The target is a protein-tyrosine-phosphatase from Leucobacter.

Target sequence: MAGSTTGAAVAAPLRVCFVCTGNICRSPMADVVFRALAERAGSGDRFAVTSRGTGDWHVGQQADARGRDAMRRAGYDGEAHRAAQLSDADIAGNDLLVALDRGHVDALRERGADPDRIVLLTEFDPEHPEDPDVFDPYYSEQPVYDRVLAQVERSCAVLLERLSARDAAGSAGPA

Starting minibinder sequence: QRRRRLSRRARRRRIRAIIEILQRIDSDYEVAEAYTQTPKYRGVEWLQRRLEKIRRRREELVEELARLLAQQ

Nothing here rests on measurement: every structure and every effect on binding is a computed prediction.

## Round 1: Trp46→Gln

When Trp46→Gln is introduced, the predicted complex is far weaker. In the starting design, Trp46 on the binder's second helix lies against the target's Thr54, Trp57 and Ala107. With glutamine, the binder cannot be placed reliably, so there are no new contacts to compare. A smaller, polar side chain probably cannot cover the patch that the broad indole ring occupies. The starting design remains the parent sequence.

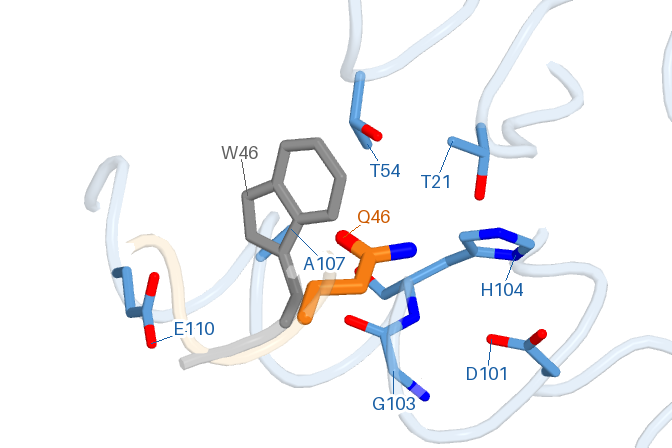
Trp46→Gln is overlaid on the parent pose, with the old side chain gray, the new one orange and target residues, including Thr54 and Ala107, blue. Here and below, any dashes link polar atoms that lie close in one sampled model; the text counts only contacts that most of the models share.

## Round 2: Arg24→Asp

Relative to the parent sequence, Arg24→Asp greatly weakens the modelled association. Arg24, on the binder's first helix, rests against the target's Tyr138 and Tyr139, while the aspartate variant has no dependable binding mode. A short, negatively charged side chain may be a poor neighbour for these aromatic rings. Arginine stays.

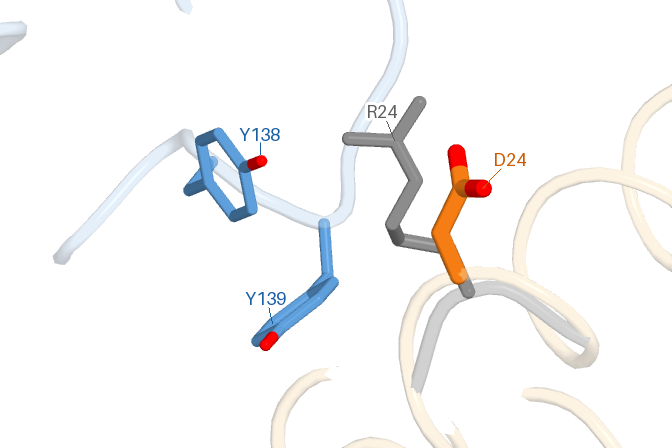
Arg24→Asp is overlaid on the parent pose beside target Tyr138 and Tyr139.

## Round 3: Glu45→Lys

The Glu45→Lys variant is predicted to be a stronger binder than the parent sequence. Glu45, on the second helix, puts a negative charge close to the target's Glu110, whereas lysine settles against that residue. No salt bridge is seen, so relief of charge repulsion is the likeliest explanation. Lys45 is carried forward.

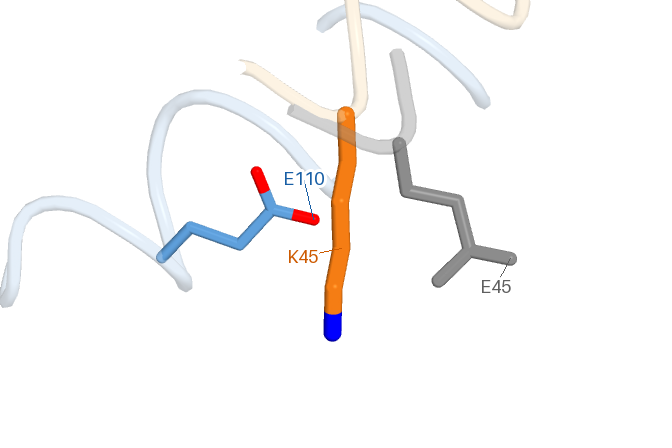
Glu45→Lys is shown with target Glu110.

## Round 4: Arg14→Asn

With Arg14→Asn, interaction with the target is expected to be strongly disfavoured. Arg14, on the first helix, forms a salt bridge with the target's Glu141. Asparagine, neutral and much shorter, makes no lasting contact with the target. Binder Arg49 gains packing against target Asp106, but this apparently cannot make up for the missing charge pair. The replacement is dropped.

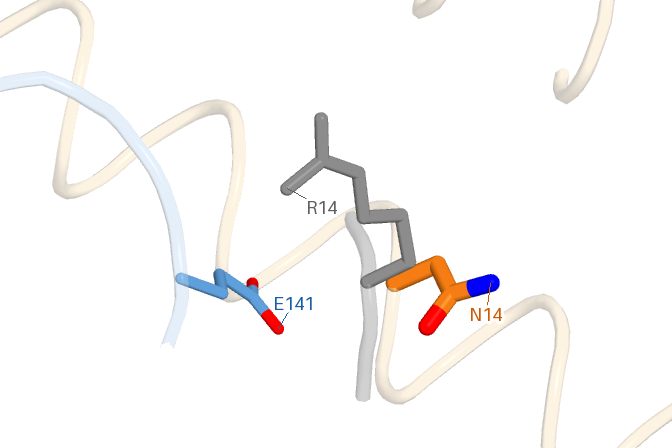
Arg14→Asn is shown with target Glu141.

## Round 5: Ala32→Leu + Ile54→Val

Predicted binding after Ala32→Leu + Ile54→Val is improved. On the first helix, Ala32 has no persistent partner, but the longer leucine reaches the target's Trp57. On the second helix, valine keeps the contact that isoleucine makes with target Tyr139. The added hydrophobic contact is a plausible source of the gain, though neither replacement is tested alone. Both join Lys45 in the parent sequence.

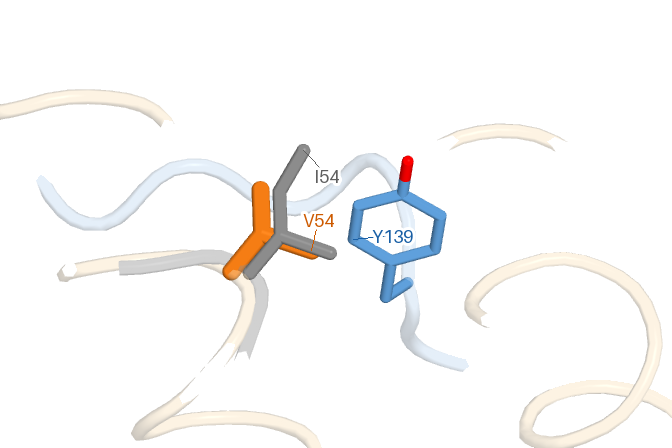
Ile54→Val is shown with target Tyr139.

## Round 6: Trp46→Asn

When Trp46→Asn is introduced, the modelled complex is much weaker. The binder's tryptophan spans target Thr54, Gly55, Trp57 and Ala107, while asparagine only grazes Thr54, Gly103 and His104. Binder Arg50 also shifts onto target Trp57, leaving both its salt bridge with Asp136 and its proximity to the like-charged Arg26. As with glutamine, a small amide seems unable to stand in for a large ring. Trp46 stays.

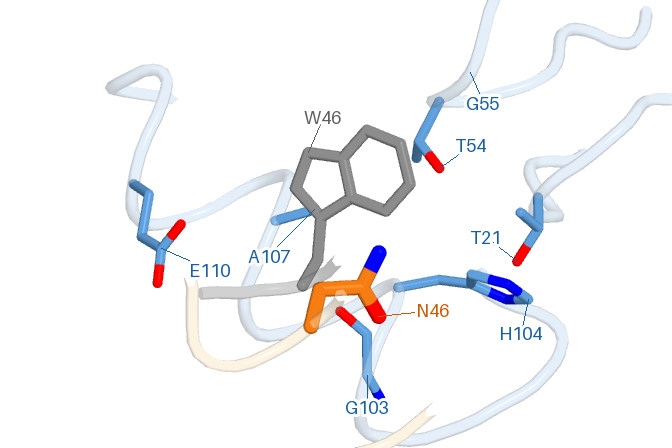
Trp46→Asn is shown among target residues including Thr54, Gly55, Gly103, His104 and Ala107.

## Round 7: Arg57→Val

Relative to the parent sequence, Arg57→Val weakens the predicted association. From the second helix, the binder's Arg57 leans on target Phe135 and hydrogen-bonds to Ser140 and the backbone of Tyr139. Valine touches Tyr139, but its side chain cannot form hydrogen bonds, which probably contributes to the loss. Nearby charges also rearrange: binder Arg49 trades target Asp106 for Glu110, and binder Lys53 loses its salt bridge with target Asp133 and approaches the positive Arg26. The replacement is not kept.

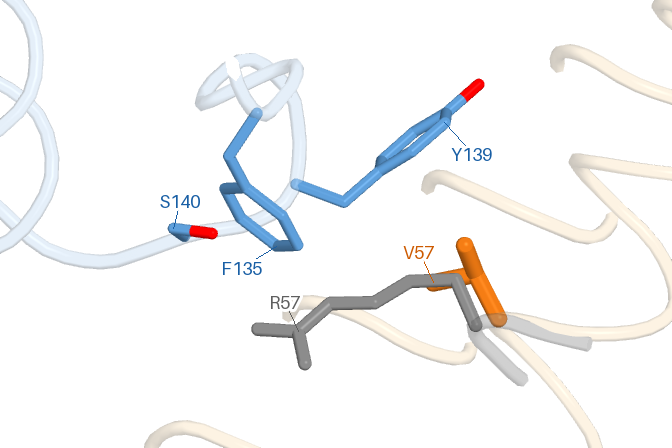
Arg57→Val is shown with target Phe135, Tyr139 and Ser140.

## Round 8: Arg14→His + Val54→Phe

The Arg14→His + Val54→Phe variant is computed to be a far weaker binder than the parent sequence. Histidine offers target Glu141 a hydrogen bond in place of a salt bridge. Phenylalanine still meets target Tyr139, but its neighbour Lys53 loses the salt bridge to target Asp133. The lost charge pairing at position 14 echoes round 4, although the bulk at position 54 could also be costly. Neither replacement is retained.

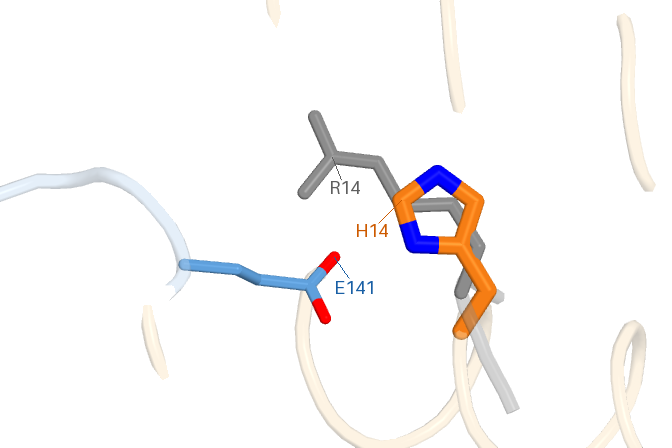
Arg14→His is shown with target Glu141.

## Round 9: Ile25→Phe + Arg49→Gln

With Ile25→Phe + Arg49→Gln, interaction is predicted to be heavily disfavoured. On the second helix, Arg49 gives up its salt bridge with target Asp106, and glutamine only brushes that residue and Gly103. On the first helix, Phe25 contacts target Tyr139 as isoleucine does, but binder Arg24 and Asp28 no longer pack against that ring, and Asp28 picks up target Tyr138. The larger side chain may be displacing its neighbours, but its effect cannot be separated from that of the lost salt bridge. The parent sequence stands.

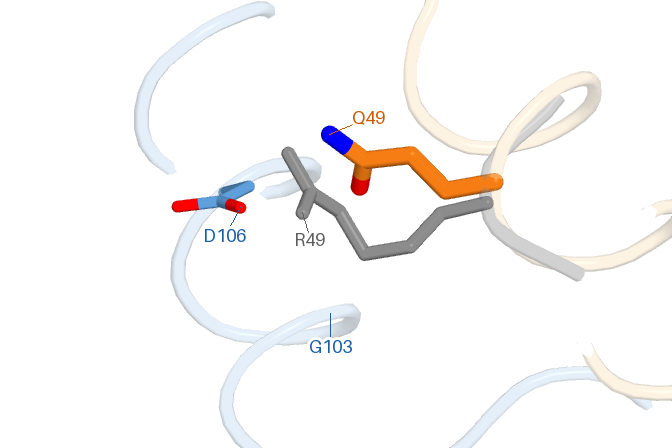
Arg49→Gln is shown with target Gly103 and Asp106.

## Round 10: Tyr35→Leu + Arg49→His

Modelled binding after Tyr35→Leu + Arg49→His is essentially unchanged. Leucine preserves the first-helix contact that Tyr35 makes with target Trp57. Histidine loses the salt bridge to target Asp106 and only skims Gly103. Unless the two effects cancel, that salt bridge is dispensable, which casts some suspicion on Phe25 in round 9. The pair is not carried forward.

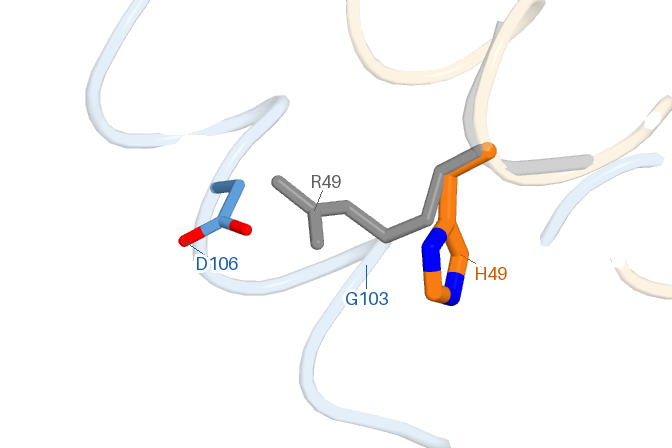
Arg49→His is shown with target Gly103 and Asp106.

## Round 11: Arg67→Glu

When Arg67→Glu is introduced, the predicted complex is about as tight as before. Position 67 lies near the end of the second helix, where neither side chain engages the target, which probably explains why a charge reversal is tolerated. A new hydrogen bond from binder Arg24 to target Tyr138 brings no evident benefit. The parent sequence keeps Arg67.

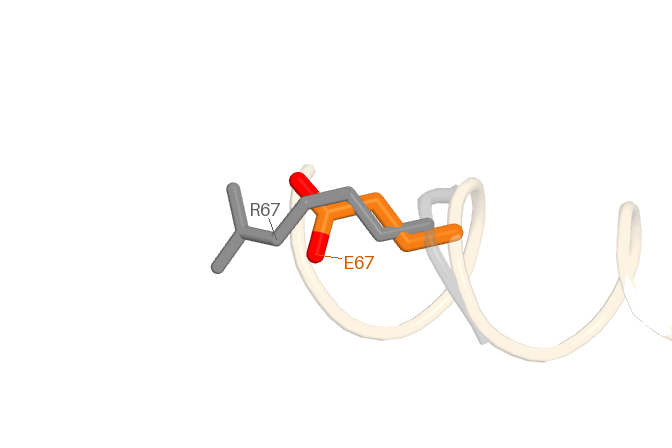
Arg67→Glu is shown with no target residue near enough to draw.

## Round 12: Tyr35→Phe + Tyr41→Phe

Relative to the parent sequence, Tyr35→Phe + Tyr41→Phe sharply weakens the computed association. Both tyrosines lie against target Trp57, and Tyr41, in the binder's loop, also hydrogen-bonds to target Gln85 and to the side chain and backbone of Asp56. The variant keeps both rings but lacks their hydroxyls, and it yields no trustworthy placement on the target. Since position 35 accepts leucine in round 10, the Tyr41 hydroxyl is the likelier cause, though it is not isolated here. Both tyrosines stay.

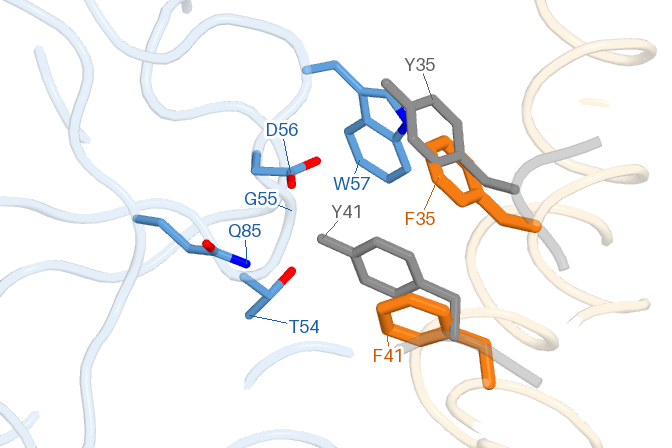
Tyr35→Phe + Tyr41→Phe is shown with target residues including Asp56, Trp57 and Gln85.

## Round 13: Arg14→Lys + Leu32→Met

The Arg14→Lys + Leu32→Met variant is predicted to bind more weakly than the parent sequence. Lysine maintains the salt bridge with target Glu141, while methionine gives up leucine's contact with target Trp57 and makes only a glancing one with Tyr139. The lost packing could explain the result, but lysine may also be an imperfect substitute for arginine. Both replacements are set aside.

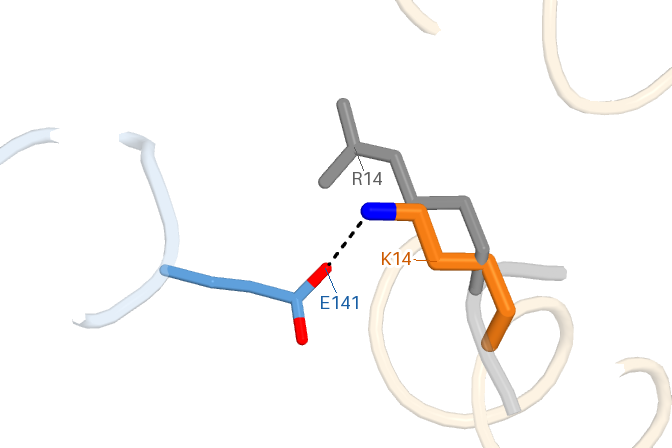
Arg14→Lys is shown with target Glu141.

## Round 14: Arg24→Thr

With Arg24→Thr, interaction is expected to be largely unaffected. Threonine retains little of arginine's contact with target Tyr139. Elsewhere, binder Arg57 closes onto that ring, and binder Arg49 gains packing with target Asp106 and a salt bridge with Glu110, which may compensate. Although round 2 uses an earlier parent sequence, the contrast suggests that its penalty comes more from introducing aspartate than from removing arginine. Arg24 remains.

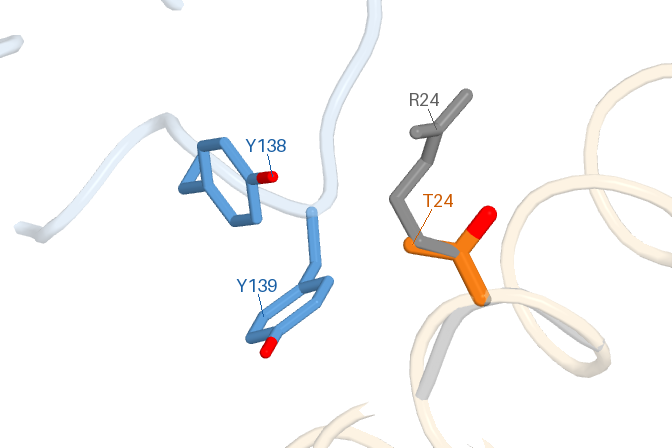
Arg24→Thr is shown with target Tyr138 and Tyr139.

## Round 15: Arg50→Glu

Computed binding after Arg50→Glu is improved. Arg50, on the second helix, forms a salt bridge with target Asp136 but also sits near the target's positive Arg26. Glutamate instead rests against target Thr21 and hydrogen-bonds to it. Around it, binder Arg49 moves its salt bridge from target Asp106 to Glu110, binder Lys53 loses target Asp133, and binder Arg57 gains packing with target Tyr139. Removing the repulsion and adding a hydrogen bond appear to outweigh the lost salt bridges. Glu50 enters the parent sequence.

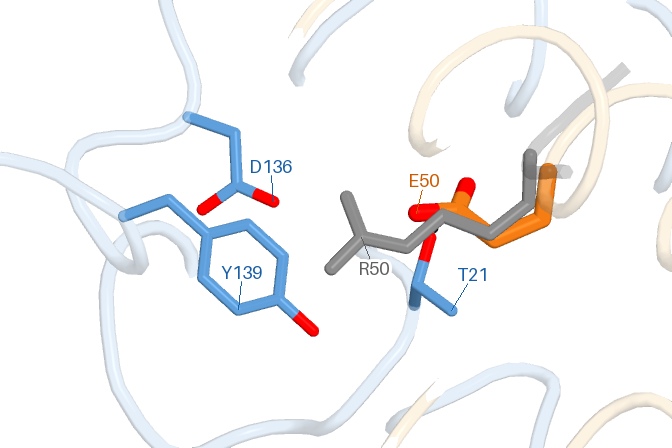
Arg50→Glu is shown with target Thr21, Asp136 and Tyr139.

## Round 16: Arg14→Tyr

When Arg14→Tyr is introduced, the predicted complex is weaker. The salt bridge with target Glu141 gives way to a marginal contact. Tyrosine is long but uncharged, so size alone seems insufficient here, in keeping with the asparagine and histidine variants. Arg14 is retained.

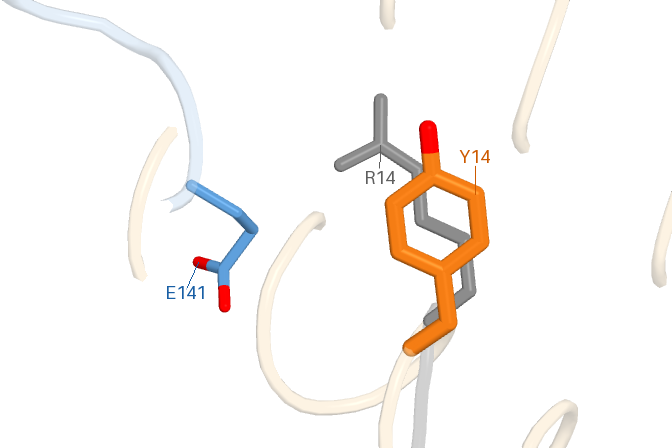
Arg14→Tyr is shown with target Glu141.

## Round 17: Trp46→His + Arg57→Gln

Relative to the parent sequence, Trp46→His + Arg57→Gln greatly weakens the modelled association. Histidine still contacts target Thr54 and Ala107 but no longer reaches Gly55 or Trp57. Glutamine loses arginine's hydrogen bonds and sits only loosely by target Phe135, Tyr139 and Ser140. Binder Lys45 also leaves target Glu110, while binder Arg49 regains its salt bridge with target Asp106. Each position is sensitive when changed alone in earlier rounds, so both replacements may contribute. Neither is kept.

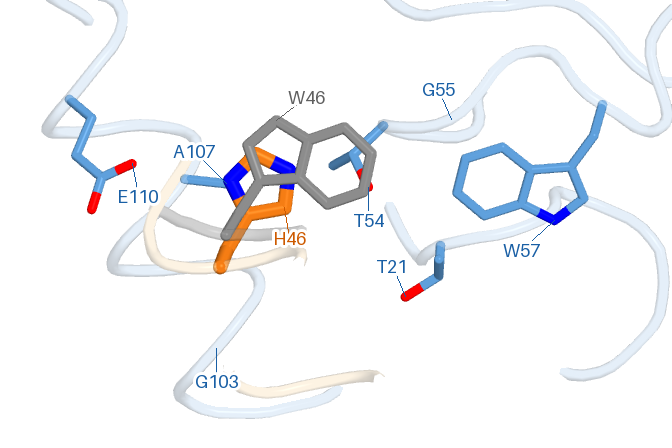
Trp46→His is shown among target residues including Thr54, Gly55, Trp57 and Ala107.

## The best design and what the target favours

The best design is the one from round 15, carrying Ala32→Leu + Glu45→Lys + Arg50→Glu + Ile54→Val. It is predicted to bind far better than the starting design, and its interface is modelled with confidence.

Final sequence: QRRRRLSRRARRRRIRAIIEILQRIDSDYEVLEAYTQTPKYRGVKWLQRELEKVRRRREELVEELARLLAQQ

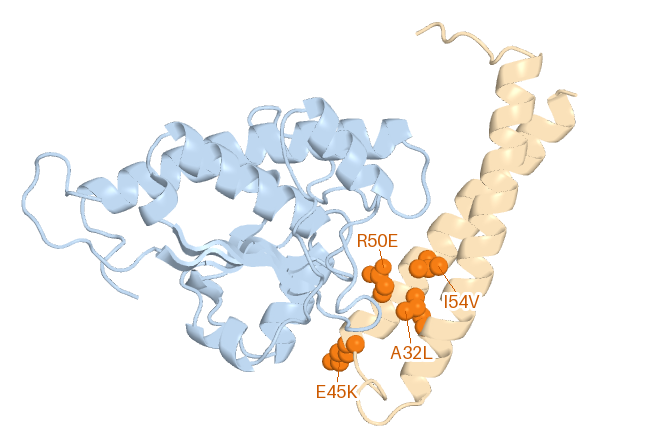
The whole final complex is shown with the target pale blue, the binder pale orange and the side chains that differ from the start as orange spheres.

The predictions favour a binder that covers two aromatic loop residues of the target, Trp57 and Tyr139. Around Trp57, the clearest preference is for tryptophan at binder position 46, since every variant with a smaller side chain there fares far worse. Tyrosine at 41 appears to anchor the binder's loop through hydrogen bonds to target Asp56 and Gln85, and leucine at 32 and tyrosine or leucine at 35 add packing. The evidence for these last three positions comes only from paired replacements.

Around target Tyr139, the favoured design has aliphatic side chains at binder positions 21, 25 and 54, with arginine at 57 hydrogen-bonding to the target's loop. Position 14 favours a long, positive side chain facing target Glu141, with arginine best supported. On the second helix, lysine at 45 suits target Glu110, and glutamate at 50 suits the site by target Thr21 and Arg26. Binder positions 24, 49 and 67 each show some room for change.

The predictions argue against aspartate at 24, neutral residues at 14, shorter side chains at 46 or 57, and like charges facing the target at 45 or 50. Less certainly, they also disfavour phenylalanine at 25, 41 or 54.